Biochemist: A tryptophan on one of the target's helices stands out at this site. The target is the Enhanced intracellular survival protein domain-containing protein from Cohnella, possibly just one domain of it.

Its sequence: MSRIVDVERFIEPYSFAASEREDVLAIRVEDERADWNDGWFRLTIPANGRSALVERTEMAAPGIPSAACDIQTWTAMLAGGRRPAAFASVGRLKAEEEALAIMERRIPRGPTYLADFF

The starting 73-residue minibinder: QRYKPLSEEKQRKPNELIKKKFPKDDDENFKKMLKYVRDFAKKNGYVAIFEPDPEDDNYYHFFFQFFKKNLSQ

Modelled complex:
Amino acid sequence: MSRIVDVERFIEPYSFAASEREDVLAIRVEDERADWNDGWFRLTIPANGRSALVERTEMAAPGIPSAACDIQTWTAMLAGGRRPAAFASVGRLKAEEEALAIMERRIPRGPTYLADFF
Amino acid sequence: QRYKPLSEEKQRKPNELIKKKFPKDDDENFKKMLKYVRDFAKKNGYVAIFEPDPEDDNYYHFFFQFFKKNLSQ
Repeated sequence: MSRIVDVERFIEPYSFAASEREDVLAIRVEDERADWNDGWFRLTIPANGRSALVERTEMAAPGIPSAACDIQTWTAMLAGGRRPAAFASVGRLKAEEEALAIMERRIPRGPTYLADFF
Repeated sequence: QRYKPLSEEKQRKPNELIKKKFPKDDDENFKKMLKYVRDFAKKNGYVAIFEPDPEDDNYYHFFFQFFKKNLSQ
């Protein structure tokens, strides 16, 4: 399965779908082979979806919607065009309802990671 | 649902492509390669995706596709 090599560096150039307001979520990524990918991240997505910020954190901050998945699921959603709700329904994405809603709204649809990325 | 590659017309060519092959049970070499690719991409301003080749039973045949970060212009 495909793997984003560096979660933090991948997010900076990624074009999220635009929305009415900024969204913030906490995402735990599990990666048994790359410890720099393994842990909690806070993802801040501006309203226009450009120049999102990702910061490694020790835990999900109180009051911030949270989700968790492995690196393969993360890659499939962001780059592979697979939907967060589909992964949640089969238990590969563990997400609070608000976090899932953010992910469904902000992650672009379709298998377009290379084309949309550039 | 099956993941499928983008069509040829929708794919962008990587700035560089590293093609490597590893035994599937050589986890320590794979971890070392991931670290090398991360550091190489960071040094050169690239983003990297590992893509396995599913057609080989004994080896990972894969690409580390490197893409320049989008310019801010």

How do they meet?

Structural biologist: That tryptophan, Trp36, and the target's Arg33 lie against the binder's second helix. The binder's second strand pairs with the backbone of target Arg3 and Val5. These structures and all the binding effects, however plausible, are predictions rather than measurements.

Biochemist: In the first trial, would the binder swap Pro52→Val hurt how it sticks?

Structural biologist: Yes, it's predicted to hurt. Proline rests against target Met1 from the second strand. Valine makes a backbone hydrogen bond there, but the binder shifts and loses contacts, including Glu51's hydrogen bond to target Ser2. The start remains the incumbent, our best design so far.

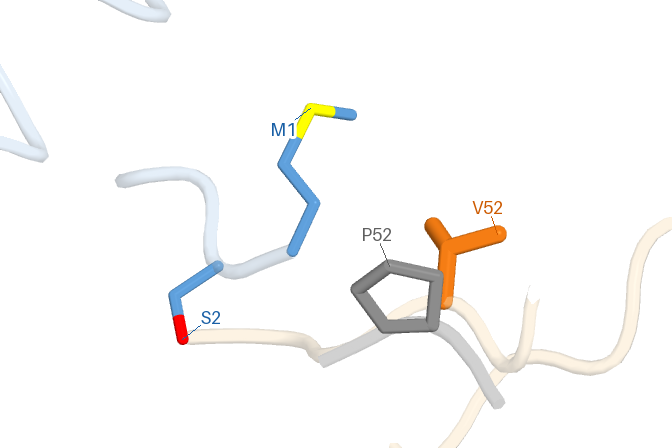
Pro52→Val beside target Met1 and Ser2, with the old side chain gray, the new orange and target residues blue. Only one of the repeated predictions is pictured each time, with dashes for its possible hydrogen bonds; the discussion ignores those that don't recur across predictions.

Biochemist: Does Ala48→Tyr make the binder less effective?

Structural biologist: Yes, far less, by prediction. Ala48 both pairs with and nestles against target Val5. Tyrosine yields no reliable pose, perhaps because its ring cannot fit.

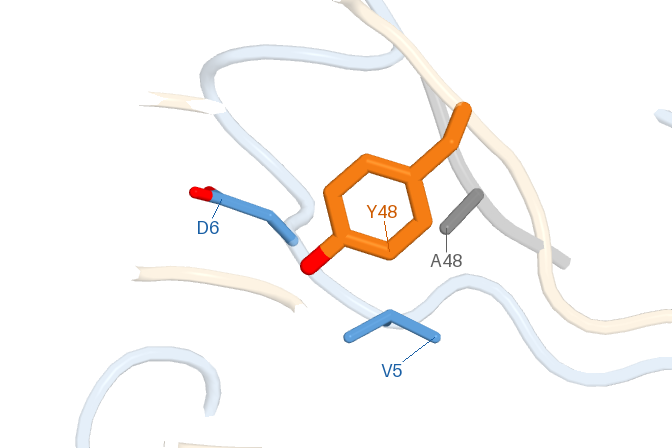
Ala48→Tyr beside target Val5 and Asp6.

Biochemist: Would you expect Leu6→Ser + Arg38→Ile to help engagement?

Structural biologist: No, I'd expect them to hinder it. Loop residue Leu6 only grazes target Ala115, while helical Arg38 lies against target Asp6 and Trp36. Losing arginine beside an acid and an aromatic ring may cost more, but the pose is uncertain and neither swap is isolated.

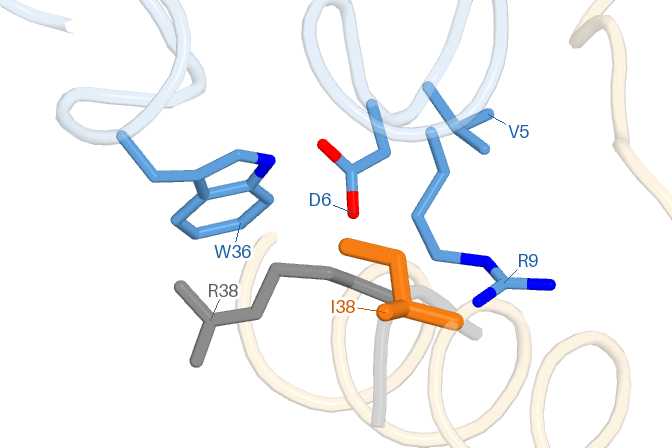
Arg38→Ile near target Asp6 and Trp36.

Biochemist: Is Asp27→Glu + Leu34→Val worse than the incumbent?

Structural biologist: Yes, it's modelled as worse. On the binder's helix, Asp27 forms a salt bridge with target Arg33, and Leu34 sits among target Arg3, Arg33 and Trp36. Valine might underfill that space, but without a dependable pose I can't apportion blame.

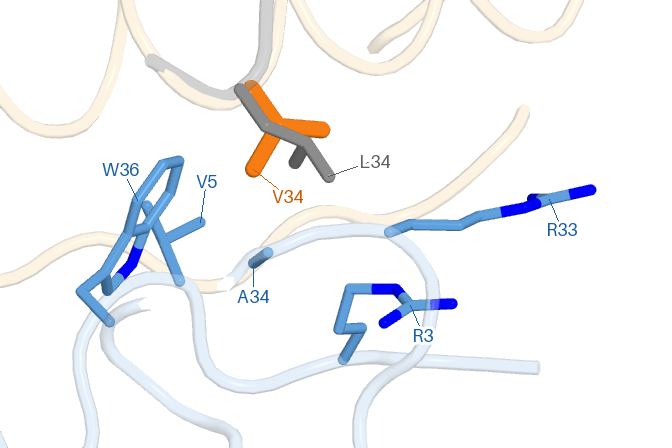
Leu34→Val among target Arg3, Arg33 and Trp36.

Biochemist: I need something at least as good as the incumbent. Does Leu34→Lys clear that bar?

Structural biologist: No, it's predicted to fall far short. No convincing pose emerges; a positive charge between two target arginines plausibly suits them less than leucine's nonpolar packing.

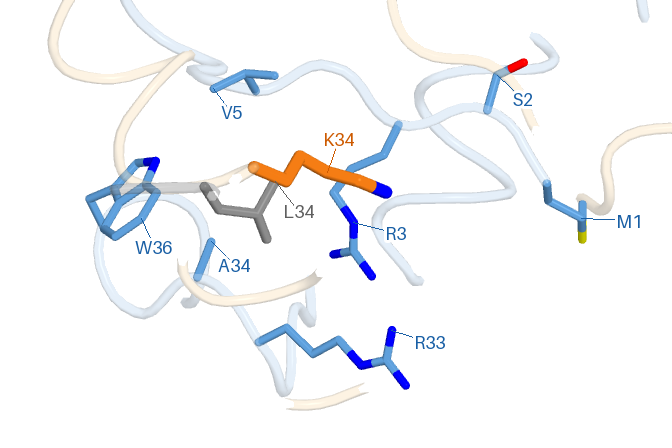
Leu34→Lys laid onto the earlier pose, near target Arg3, Arg33 and Trp36.

Biochemist: Does Ala48→Leu improve on the incumbent?

Structural biologist: No, computed binding declines. The pairing with target Val5 survives, but the binder moves, separating its Val37 from Val5 and its Glu51 from target Ser2. Extra bulk may wedge the surfaces apart.

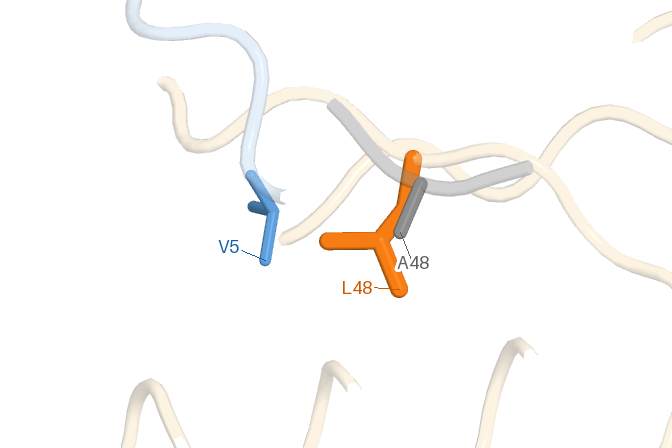
Ala48→Leu beside target Val5.

Biochemist: Would Asp27→Gln hurt binding?

Structural biologist: Yes, it's predicted to hurt badly. Neutral glutamine cannot keep the salt bridge to target Arg33, though with no trustworthy pose, that explanation is tentative.

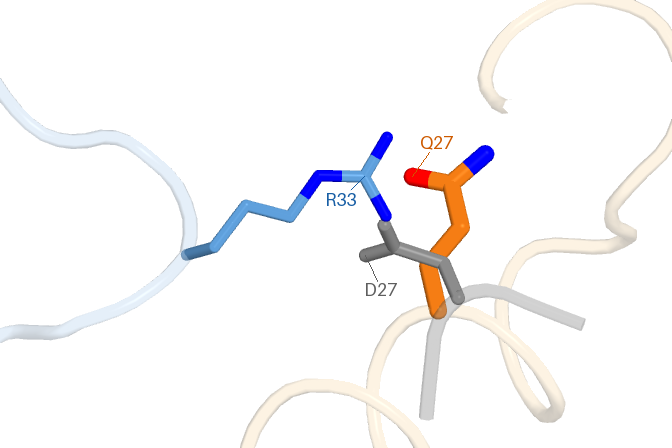
Asp27→Gln beside target Arg33.

Biochemist: Does Tyr3→Gln + Asp27→Gly render the binder less effective?

Structural biologist: No, it's modelled as about equally effective. Position 3, on the first strand, loses target Gly80, glycine merely brushes target Arg33, and binder Val47 gains target Phe118. So the salt bridge seems dispensable here, and its loss alone may not explain the previous trial. Neither swap is kept.

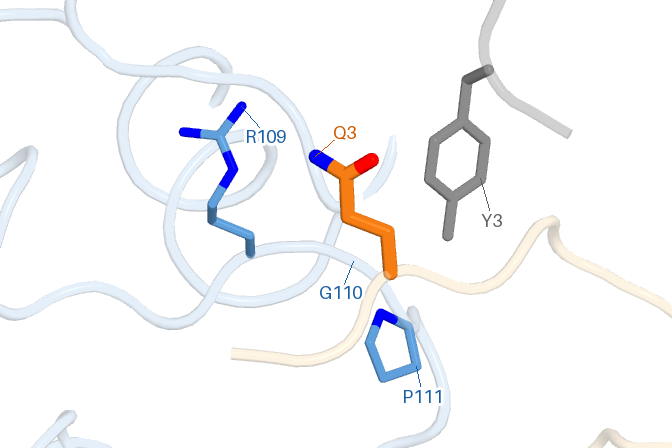
Tyr3→Gln, with the old binder laid onto the new pose, near target Arg109, Gly110 and Pro111.

Biochemist: Would you expect Val37→Lys + Arg38→Trp to help?

Structural biologist: No, I'd expect much poorer engagement. These helix positions normally cover target Val5, Asp6 and Trp36, and the variant cannot be placed reliably. Either charge against Val5 or tryptophan's bulk could be responsible.

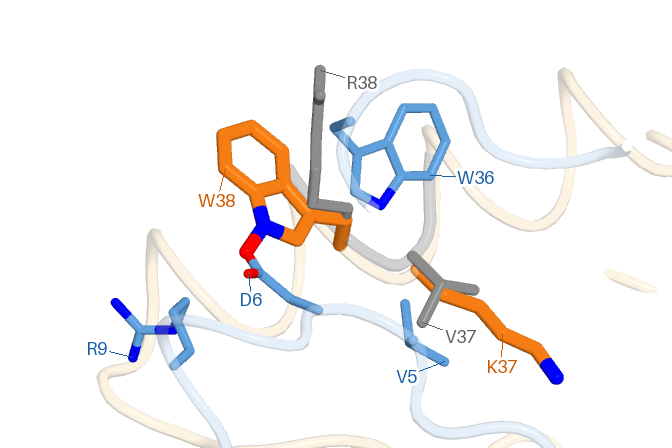
Val37→Lys + Arg38→Trp near target Val5, Asp6, Arg9 and Trp36.

Biochemist: Is Lys69→Ile worse than the incumbent?

Structural biologist: No, it's predicted to be far better, and becomes the incumbent. This third-strand lysine bridges to target Glu12 but sits near positively charged target Arg9. Isoleucine instead lies against target Pro13. The pose shifts, bringing binder Tyr3 onto target Phe10 and binder Leu71 onto Pro13. Less repulsion and more nonpolar contact probably outweigh the lost bridge.

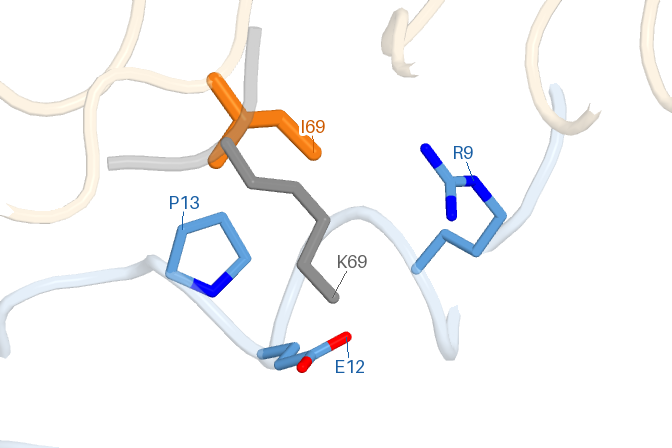
Lys69→Ile near target Arg9, Glu12 and Pro13.

Biochemist: With Ile69 in place, does Ala48→Leu at least match the incumbent?

Structural biologist: No, predicted binding falls far short. Backbone pairing persists, but binder Val37 again loses target Val5, while binder Asp27 and Leu71 lose packing against Arg33 and Pro13. Crowding again seems likely.

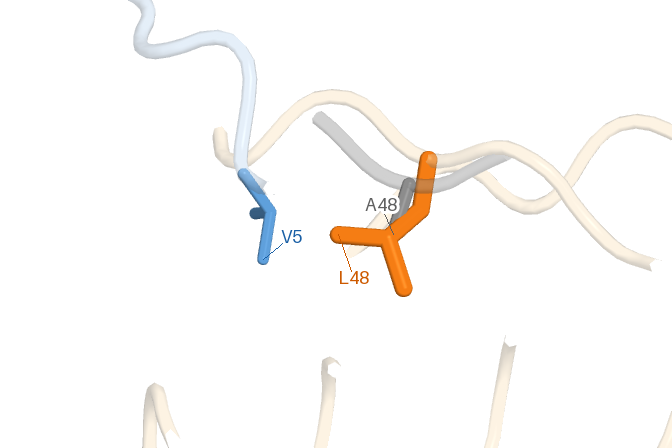
Ala48→Leu next to target Val5.

Biochemist: Does Phe63→Ala improve binding?

Structural biologist: No, computed binding is on a par, so Phe63 stays. Neither side chain steadily touches the target from this third-strand position. Binder Glu51 and Leu71 lose their contacts with target Ser2 and Pro13, apparently at little cost.

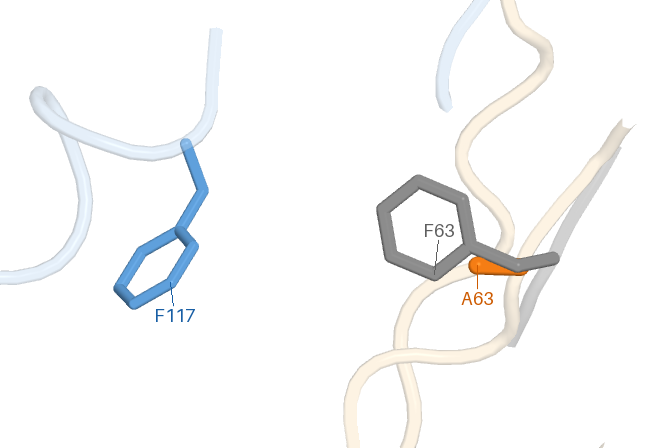
Phe63→Ala near target Phe117.

Biochemist: Would Tyr3→Leu + Phe50→Tyr hurt how it sticks?

Structural biologist: No, they're actually predicted to help, and both join the incumbent. Leu3 keeps packing against target Phe10 and Pro13, giving up tyrosine's hydrogen bonds and its contact with target Tyr14. Tyr50 meets target Arg3 as phenylalanine does, and binder Arg2 gains a hydrogen bond to target Ser51. This trial alone can't divide the credit.

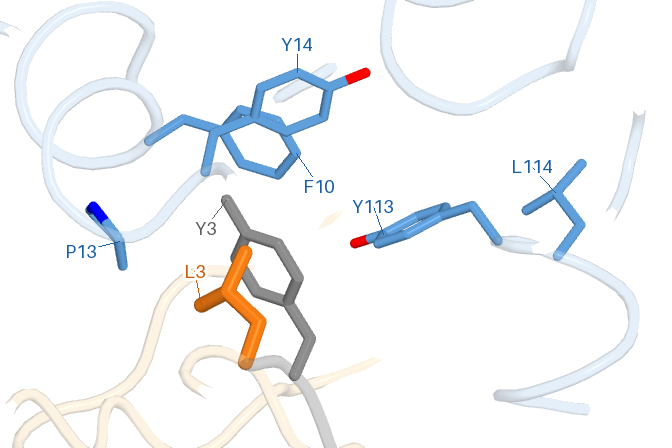
Tyr3→Leu near target Phe10, Pro13 and Tyr14.

Biochemist: Does the reversal Tyr50→Phe make it less effective?

Structural biologist: No, about equally effective, by prediction. Both residues pair with target Arg3 and lay a ring against it. The hydroxyl seems unimportant, pointing to Leu3 for the preceding gain. The incumbent keeps Tyr50.

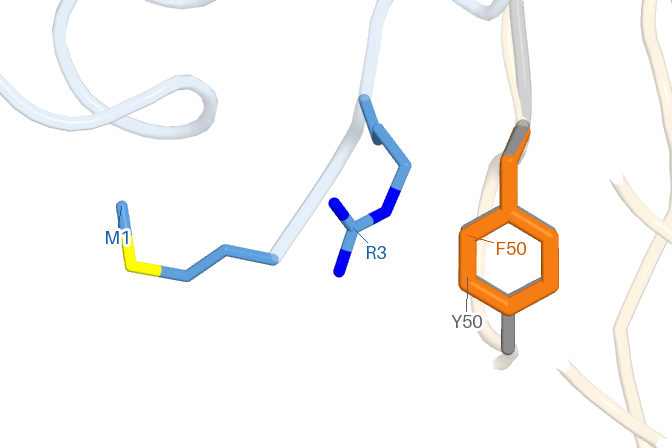
Tyr50→Phe beside target Met1 and Arg3.

Biochemist: Would you expect Glu55→Ser to help engagement?

Structural biologist: No, modelled engagement seems unaffected, and the swap isn't kept. This loop position has no lasting target contact either way. Binder Pro54 and Phe63 reach target Phe117 without evident benefit.

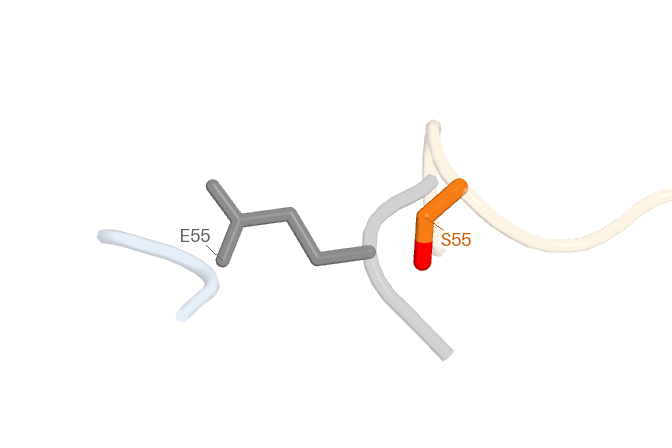
Glu55→Ser, with no target residue close enough to draw.

Biochemist: Is Ala48→Ile + Pro52→Glu worse than the incumbent?

Structural biologist: Yes, it's predicted to be worse. Glu52 adds a backbone hydrogen bond to target Met1, but binder Val37 loses target Val5, and binder Arg2 loses target Pro13 and Ser51. The Val37 loss echoes leucine at 48, though either swap could contribute.

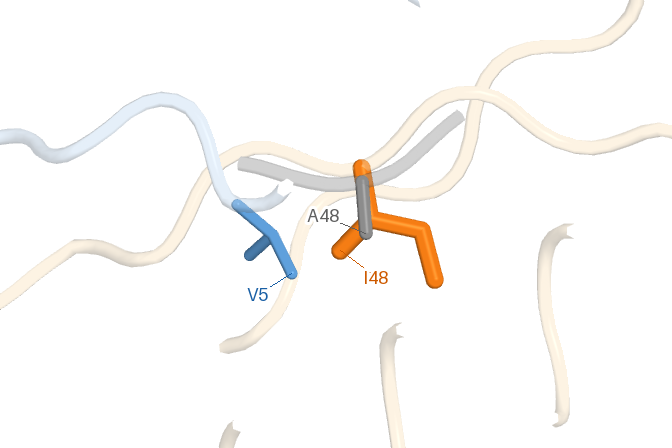
Ala48→Ile beside target Val5.

Biochemist: Does Ala48→Ser + Tyr50→Gln meet the incumbent's standard?

Structural biologist: No, computed binding falls short. Both backbone pairings hold, and binder Ile49 gains target Ile4, but glutamine doesn't replace the ring's packing against target Arg3, and binder Leu71 leaves Pro13. The missing ring or a polar serine against target Val5 could explain it.

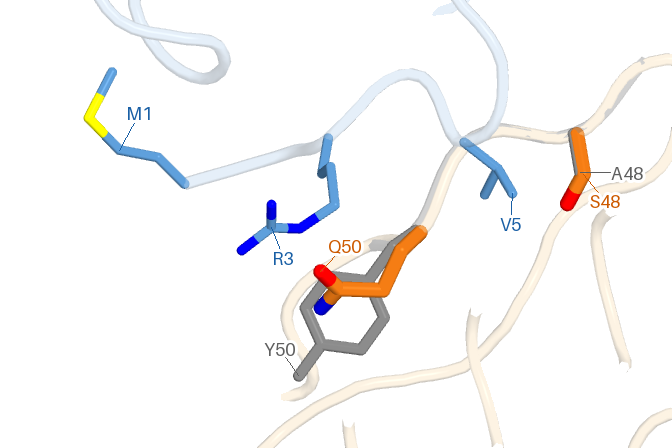
Ala48→Ser + Tyr50→Gln near target Met1, Arg3 and Val5.

Biochemist: Compared with the incumbent, does Leu3→Val + Leu34→Tyr improve binding?

Structural biologist: No, predicted binding declines sharply. Val3 trades target Phe10 for Phe118. Tyr34 keeps leucine's neighbours and hydrogen-bonds to target Arg33, but binder Asp27 loses its salt bridge there. Shorter reach at 3 or excess bulk at 34 might be responsible.

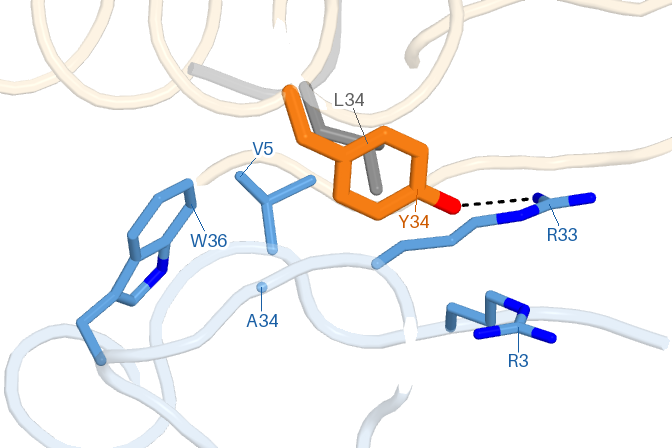
Leu34→Tyr among target Arg3, Arg33 and Trp36.

Biochemist: Which design is best overall?

Structural biologist: The one carrying Tyr3→Leu + Phe50→Tyr + Lys69→Ile. It's predicted to bind far better than the start, with a confidently modelled interface.

Its sequence: QRLKPLSEEKQRKPNELIKKKFPKDDDENFKKMLKYVRDFAKKNGYVAIYEPDPEDDNYYHFFFQFFKINLSQ

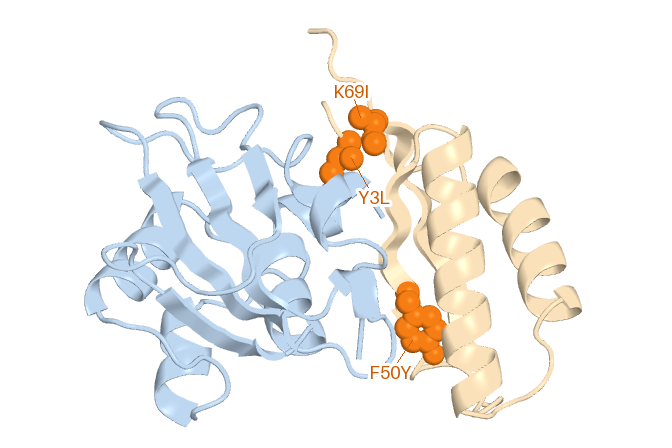
The final complex, with the target pale blue, the binder pale orange and side chains differing from the start as orange spheres.

Biochemist: What does this target want from a binder?

Structural biologist: The predictions favor a strand paired with target Arg3 and Val5, carrying a small alanine at binder position 48, probably an aromatic ring at 50, and proline at 52. On the binder's helix, they favor keeping Leu34, Val37 and Arg38 against the target surface around Val5 and Trp36. Aspartate is a sensible choice at 27, although its salt bridge isn't always needed.

The predicted gains come from nonpolar side chains at target Phe10 and Pro13: binder Ile69 above all, and apparently Leu3. Positions 55 and 63 seem tolerant. What the predictions discourage is bulk at 48, glutamine at 27, and lysine at 34 or 69, where target arginines lie close by.